Designing an antibody against a bacterial CDGSH iron-sulfur domain protein

How does an antibody grip a surface that mixes positive charges, negative charges and a few nonpolar side chains? Burying a charged group costs it its water, so a binder must offer something in exchange. That is the problem at this site on a bacterial CDGSH iron-sulfur domain-containing protein.

The target sequence: MPTTRITVQNNGSLRVEGDFEIADAEGRVFGLAGRTRVTLCRCGQSKDKPFCDSAHKTCGFDSVVIARDLPPPAPKPAPPVASPPVAPPTA

The starting antibody Fv: VH: EVQLVESGAEVKKPGSSVKVSCKASGGTFRSYTYTWVRQAPGQGLEWVGGFSITYGIANYAQKFQGRVTITADESTSTAYMELTSLTSEDTAVYYCAREERPLGSYFGPWGQGTLVTVSS VL: DIQLTQSPSSLSASVGDRVTITCQASQDVDLELNWYQQKPGKAPNLLIYDADLLATGVPSRFRGSGSGTDFTFTISSLQPEDIATYYCQQTYMLPYTFGQGTRLEIK

The two are predicted to dock like this:
Amino acid sequence: MPTTRITVQNNGSLRVEGDFEIADAEGRVFGLAGRTRVTLCRCGQSKDKPFCDSAHKTCGFDSVVIARDLPPPAPKPAPPVASPPVAPPTA
Amino acid sequence: EVQLVESGAEVKKPGSSVKVSCKASGGTFRSYTYTWVRQAPGQGLEWVGGFSITYGIANYAQKFQGRVTITADESTSTAYMELTSLTSEDTAVYYCAREERPLGSYFGPWGQGTLVTVSS
Amino acid sequence: DIQLTQSPSSLSASVGDRVTITCQASQDVDLELNWYQQKPGKAPNLLIYDADLLATGVPSRFRGSGSGTDFTFTISSLQPEDIATYYCQQTYMLPYTFGQGTRLEIK
Repeated sequence: MPTTRITVQNNGSLRVEGDFEIADAEGRVFGLAGRTRVTLCRCGQSKDKPFCDSAHKTCGFDSVVIARDLPPPAPKPAPPVASPPVAPPTA
Repeated sequence: EVQLVESGAEVKKPGSSVKVSCKASGGTFRSYTYTWVRQAPGQGLEWVGGFSITYGIANYAQKFQGRVTITADESTSTAYMELTSLTSEDTAVYYCAREERPLGSYFGPWGQGTLVTVSS
Repeated sequence: DIQLTQSPSSLSASVGDRVTITCQASQDVDLELNWYQQKPGKAPNLLIYDADLLATGVPSRFRGSGSGTDFTFTISSLQPEDIATYYCQQTYMLPYTFGQGTRLEIK
């Protein structure tokens, strides 16, 4: 039972509702100032990424999404063949 | 606690132009869109257009396209709306307002309104 | 353009009454529907944004609900200072549009 819902808005953002965190690539958590609802950029044009700043309303963003089943996950790839490190060049 | 203060009332003849100013104090001027809404006597609210300072882009309602220009001057924290080719149907109170983000677009705070009267 | 139709266009109610105003959008506006109060001679004032979120400093007797095309604004116990005209507004797409307004009187 999910405590968080992400809704894809047609021609617009991702609305995130419920109990969630948003973190950067280093795992540091954004302060949400108590918000239980935020919107994330989907159009790529926000100047306040990852958050929506309404840029989609003026950039002609055209994306209508209908929920569907995803295909099964890809098979797990074979373990990588260990490659020796490339030797540094010797002067 | 941003405050928006508009320029004073104007009386204009048909065919002329008007330019209303909206000076913002407090907060960051360049991070917002400043919008204009008008209200003819006894009538409802009508969105005229807005200017995004962040993107440098104006958007106008179609009925005003070609007659309205909305601009901003960051050095004075002032937005402007100029409406040309005035007719008596342009008689209205013109409000400026700030659009908020990132939670969606709502208008507030609002200026006190500028009455523009167009009469022959 | 998205048309917003408010019902009723006007109403009278007594202090303490529960007041309900509806706003119907001509197409889906998701949650991007706001409610403003306007008293005579004054600028509009935001009460509710994003369908159901109360603006800062707004009394809790005001409430919004709905999504998509059908929205409701409620005053749980009408106060004398609530005499005003109330407008819904969509911000889902440009041009932004307002409902025609609902004039509320005390009686």

Numbering runs sequentially along each chain, not by an antibody convention. Nothing here was measured, and all structures and binding effects come from a model. Each step is compared with the working design, the best so far.

What happens when heavy-chain arginine 30 goes to serine and threonine 54 to valine? Prediction: binding is expected to stay about the same, and neither swap is kept. Position 30 makes no steady contact either way. Val54 still rests against target Lys47, though it lacks the hydrogen bond that threonine's backbone made.

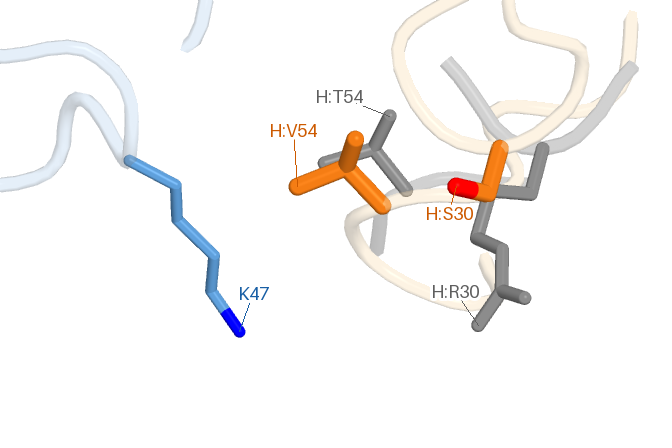
Heavy-chain arginine 30 to serine and threonine 54 to valine, with target Lys47; close-ups show old side chains gray, new ones orange and target residues blue. Dashes in these pictures mark polar contacts in a single prediction; the discussion ignores those that don't recur across predictions.

How about heavy-chain serine 105 to arginine with light-chain tyrosine 92 to leucine? Prediction: the pair is expected to hurt badly and is dropped. Ser105 hydrogen-bonds to target Ser54 and Lys57, and Tyr92 to the backbone of target Asn10. The variant cannot be placed reliably, so charge repulsion from Lys57 is only a guess.

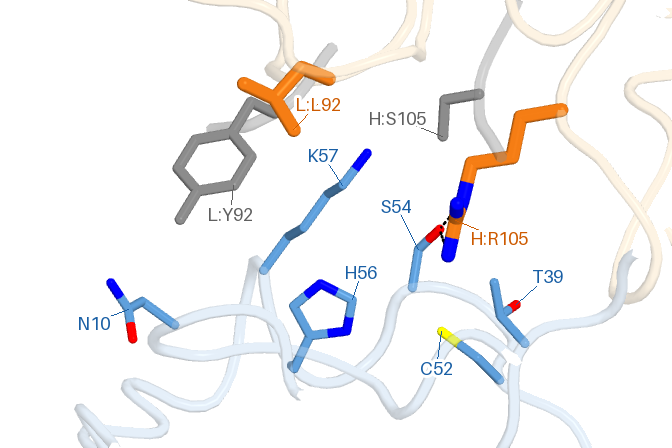
Heavy-chain serine 105 to arginine and light-chain tyrosine 92 to leucine, near target Asn10, Ser54 and Lys57.

What if light-chain aspartates 30 and 52 go to glutamate, and leucine 53 to threonine? Prediction: this variant is predicted to bind far more weakly and is discarded. The aspartates form salt bridges with target Arg15 and Arg37 respectively, while Leu53 grazes Arg37. Longer acids may fit poorly, but no dependable complex emerges to tell us.

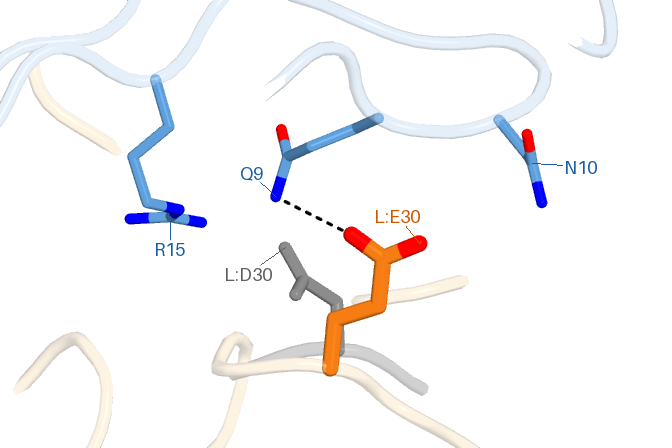
Light-chain aspartate 30 to glutamate, with target Gln9, Asn10 and Arg15.

Now consider heavy-chain threonine 54 to valine, tyrosine 55 to histidine and arginine 101 to leucine. What follows? Prediction: the trio is predicted to improve binding and enters the working design. In CDR-H2, Val54 stays against target Lys47. His55 keeps tyrosine's hydrogen bond to target Asp53 but loses those to the Gln45 and Lys47 backbones. Leu101 lies against Asp53 as arginine did, and light-chain Tyr96 gains a hydrogen bond to target Lys57. No single swap can claim the gain.

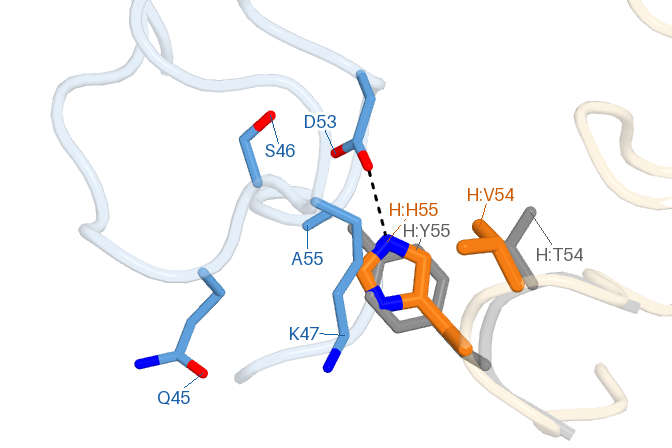
Heavy-chain tyrosine 55 to histidine and threonine 54 to valine, with target Gln45, Lys47 and Asp53.

What comes of heavy-chain histidine 55 to serine plus light-chain tyrosine 92 to leucine? Prediction: they are predicted to impair binding severely and are left out. The model finds no convincing arrangement. Serine may be too short to reach target Asp53, and leucine lacks a hydroxyl for the Asn10 backbone. Both variants with Leu92 fare badly, though each has a second swap.

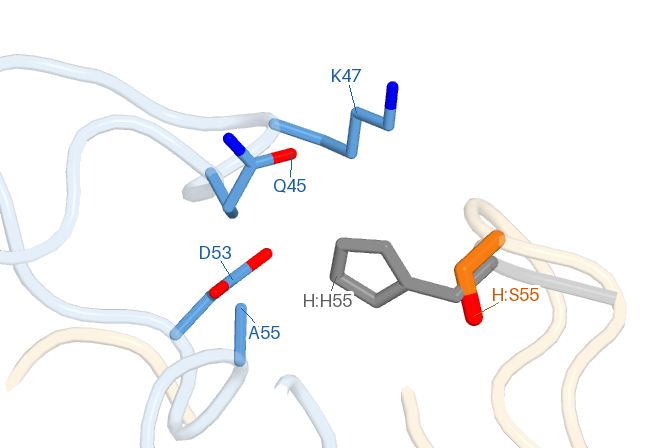
Heavy-chain histidine 55 to serine, with target Lys47, Asp53 and Ala55.

Within CDR-H3, what do heavy-chain proline 102 to leucine and glycine 104 to serine do? Prediction: both are expected to help as a pair and are carried forward. Position 102 shifts from target Asp53 to Asp48, while 104 still has no steady contact. The heavy-chain backbone gains hydrogen bonds, from Leu101 to target Ser54 and from Leu103 to target Thr39 and Cys52. Removing proline's ring may let the loop settle. This apparently outweighs losing the contact of heavy-chain His55 with Lys47 and the hydrogen bond of light-chain Tyr96.

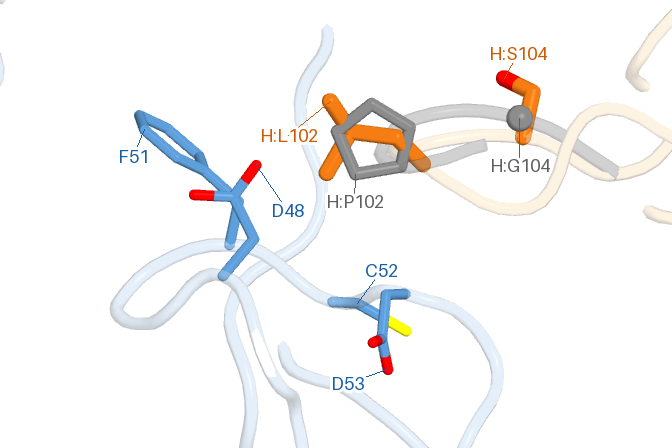
Heavy-chain proline 102 to leucine and glycine 104 to serine, with target Asp48, Cys52 and Asp53.

Suppose heavy-chain glycines 56 and 108 go to aspartate, and light-chain alanine 55 to glycine? Prediction: expected binding hardly changes, and the working design stands. None of these positions steadily touches the target before or after.

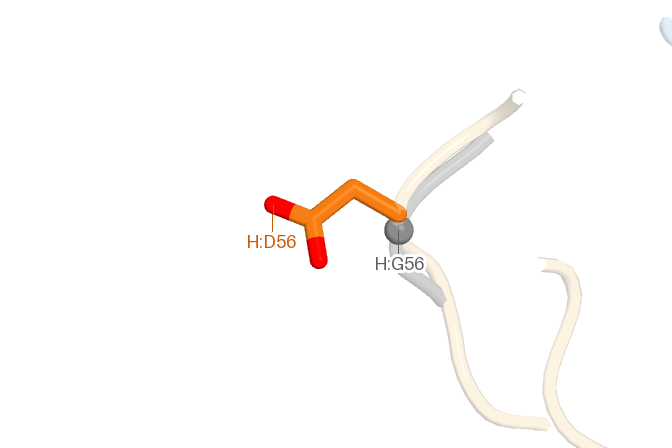
Heavy-chain glycine 56 to aspartate, with no target residue close enough to draw.

And heavy-chain serine 52 to aspartate, isoleucine 53 to leucine and glycine 56 to aspartate? Prediction: the variant is predicted to bind more tightly, so all three stay. These CDR-H2 positions also lack steady contacts, but heavy-chain His55 regains its contact with target Lys47. Loop shape or attraction to the target's positive charges may contribute; the contacts alone explain little.

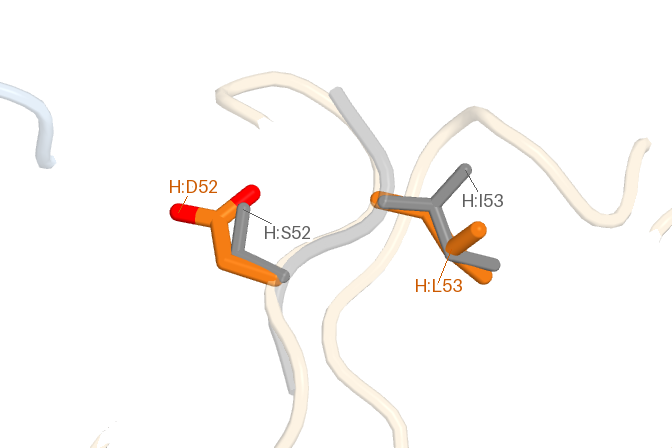
Heavy-chain serine 52 to aspartate and isoleucine 53 to leucine, with no target residue close enough to draw.

What is the effect of light-chain aspartate 30 to glycine, aspartate 52 to serine and tyrosine 96 to serine? Prediction: they are expected to hurt and are set aside. The salt bridges to target Arg15 and Arg37 vanish, along with a hydrogen bond to Gln9 and the ring's contact with Lys57. The smaller residues offer almost nothing in return.

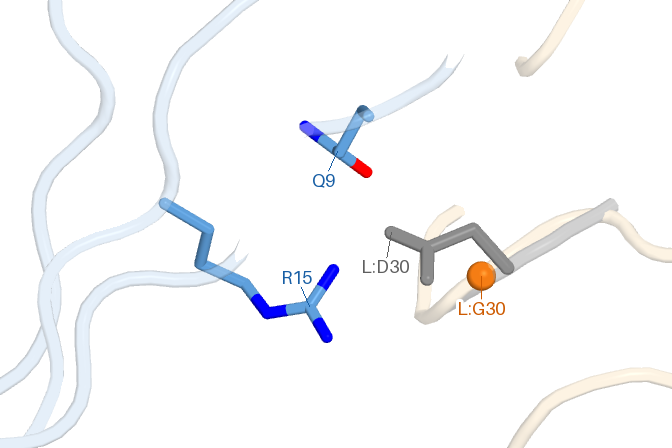
Light-chain aspartate 30 to glycine, with target Gln9 and Arg15.

What about heavy-chain leucine 102 to threonine and leucine 103 to glycine? Prediction: much weaker binding is predicted, so both leucines remain. Thr102 only brushes target Asp48. Gly103 keeps the backbone hydrogen bonds but loses leucine's packing against target Arg35, Val38 and Phe51, probably leaving a nonpolar patch uncovered. Light-chain Glu32 also loses its salt bridge to target Lys57.

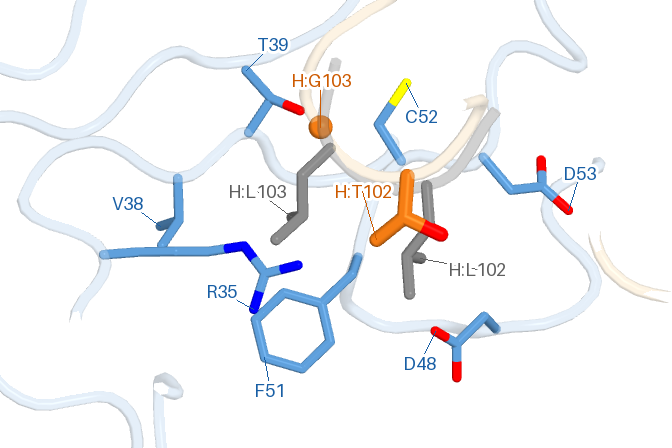
Heavy-chain leucine 102 to threonine and leucine 103 to glycine, with target Arg35, Val38, Asp48 and Phe51.

How does heavy-chain leucine 103 to glycine fare with light-chain aspartate 50 to lysine? Prediction: this is predicted to impair binding sharply and is not adopted. Gly103 again gives up the packing, and now the bond to target Thr39 too. Lys50 loses aspartate's backbone hydrogen bond to target Arg37 and brings like charges near each other. The light-chain Glu32 salt bridge also breaks.

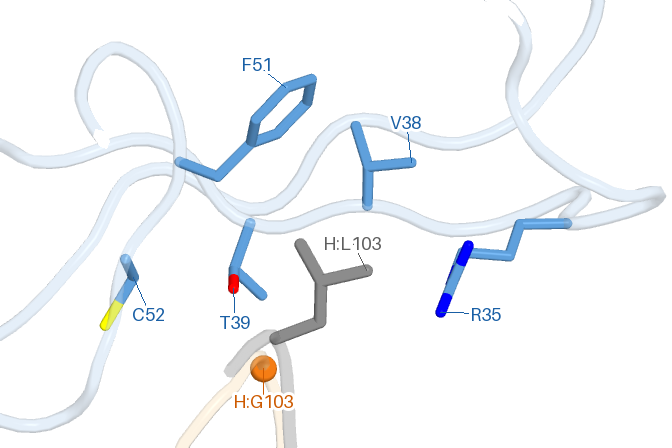
Heavy-chain leucine 103 to glycine, with target Val38, Thr39 and Phe51.

What do we get from heavy-chain serine 105 to glutamine, with light-chain leucine 53 to aspartate and tyrosine 96 to glutamate? Prediction: the set is expected to hurt, and the working design holds. Gln105 hydrogen-bonds to target Ser54 and Lys57, which serine now only skims. Light-chain Asp53 replaces packing on target Arg37 with a salt bridge, while Glu96 mostly loses contact with Lys57. The new polar bonds may not repay the lost packing.

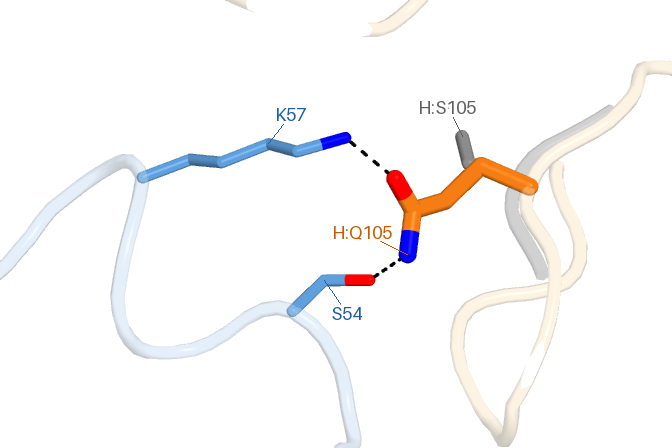
Heavy-chain serine 105 to glutamine, with target Ser54 and Lys57.

Take heavy-chain isoleucine 57 to leucine and leucine 103 to glutamate. Where does that lead? Prediction: the design is predicted to bind far more weakly, and neither swap survives. Position 57 touches target Thr58 either way. Glu103 adds hydrogen bonds to target Thr39 but leaves Arg35 and sets a charge against Val38 and Phe51, a likely cost. The light-chain Glu32 salt bridge is lost.

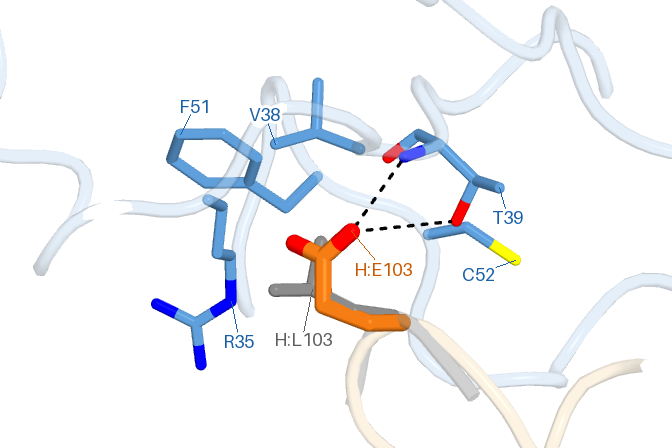
Heavy-chain leucine 103 to glutamate, with target Val38, Thr39 and Phe51.

What if heavy-chain valine 54 goes to asparagine, histidine 55 to tyrosine, and light-chain threonine 91 to aspartate? Prediction: weaker binding is expected, and the swaps are dropped. Asn54 trades packing on target Lys47 for a backbone hydrogen bond, and Tyr55 restores bonds to the Gln45 and Lys47 backbones. Asp91 gains a salt bridge to target Lys57 as light-chain Glu32 loses its own, so the acids may compete.

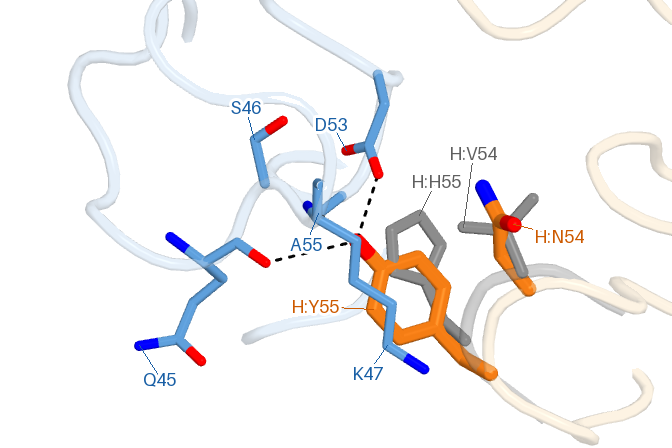
Heavy-chain valine 54 to asparagine and histidine 55 to tyrosine, with target Gln45, Lys47 and Asp53.

How do heavy-chain leucine 103 to aspartate and light-chain leucine 94 to phenylalanine compare? Prediction: they are predicted to impair binding and are not retained. Phe94 makes fuller contact with target Lys57 and Thr58. Asp103 gains a salt bridge to target Arg35 and hydrogen bonds to Thr39, but leaves Phe51, and the light-chain Glu32 salt bridge disappears. Those losses seem to count for more.

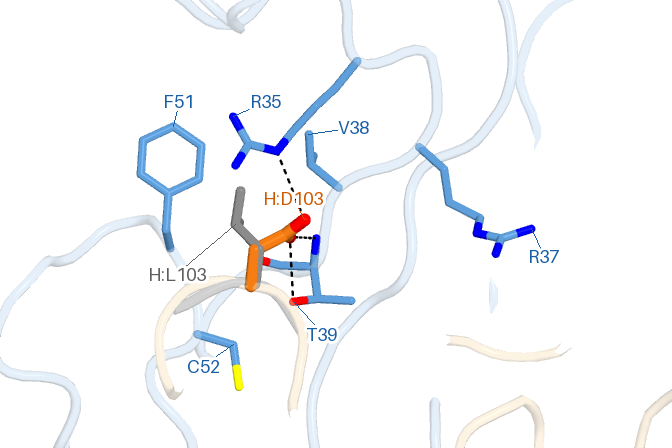
Heavy-chain leucine 103 to aspartate, with target Arg35, Thr39 and Phe51.

What results from heavy-chain leucine 103 to tyrosine with light-chain glutamate 32 to arginine? Prediction: they are expected to hurt greatly and are discarded. Tyr103 keeps contact with target Arg35 and Phe51 and hydrogen-bonds to Asp48, but loses Val38. Arg32 cannot form glutamate's salt bridge to target Lys57 and may repel it.

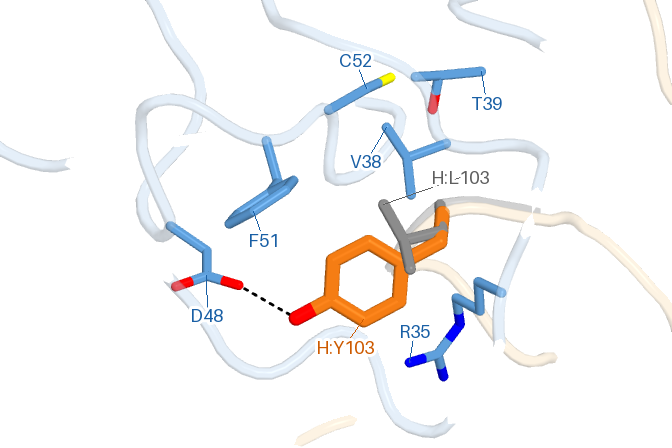
Heavy-chain leucine 103 to tyrosine, with target Val38, Asp48 and Phe51.

The best design, predicted to bind far more tightly than the start and with a confidently modelled interface, carries heavy-chain Asp52, Leu53, Val54, His55, Asp56, Leu101, Leu102 and Ser104, and an unchanged light chain.

Its sequence: VH: EVQLVESGAEVKKPGSSVKVSCKASGGTFRSYTYTWVRQAPGQGLEWVGGFDLVHDIANYAQKFQGRVTITADESTSTAYMELTSLTSEDTAVYYCAREELLLSSYFGPWGQGTLVTVSS VL: DIQLTQSPSSLSASVGDRVTITCQASQDVDLELNWYQQKPGKAPNLLIYDADLLATGVPSRFRGSGSGTDFTFTISSLQPEDIATYYCQQTYMLPYTFGQGTRLEIK

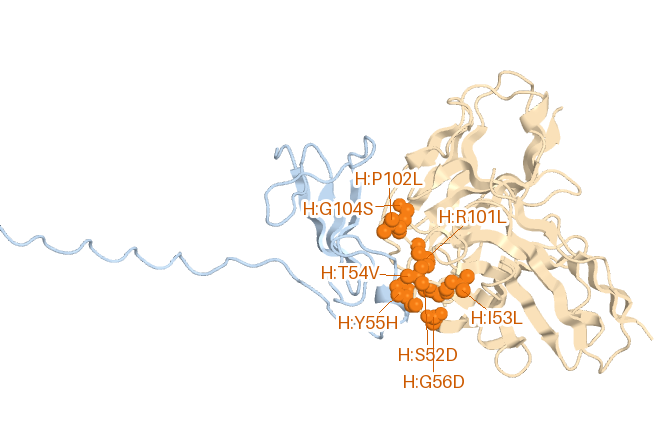
The whole final complex, target pale blue and binder pale orange, with changed side chains as orange spheres.

So what does this target want? The predictions favor leucines at heavy-chain 101 to 103, in a loop whose backbone bonds to target Thr39, Cys52 and Ser54, with Leu103 covering Val38 and Phe51. Nearby, they favor heavy-chain Val54 against Lys47 and His55 hydrogen-bonded to Asp53. On the light chain, they favor the acids Asp30, Glu32 and Asp52 facing target Arg15, Lys57 and Arg37, plus Tyr92 at Asn10 and Tyr96 against Lys57.

Since every swap came with others, these preferences are inferences. The predictions argue against glycine, acids or tyrosine at heavy-chain 103, positive charges beside target Arg37 or Lys57, and new polar bonds bought at the cost of packing or the light-chain Glu32 salt bridge.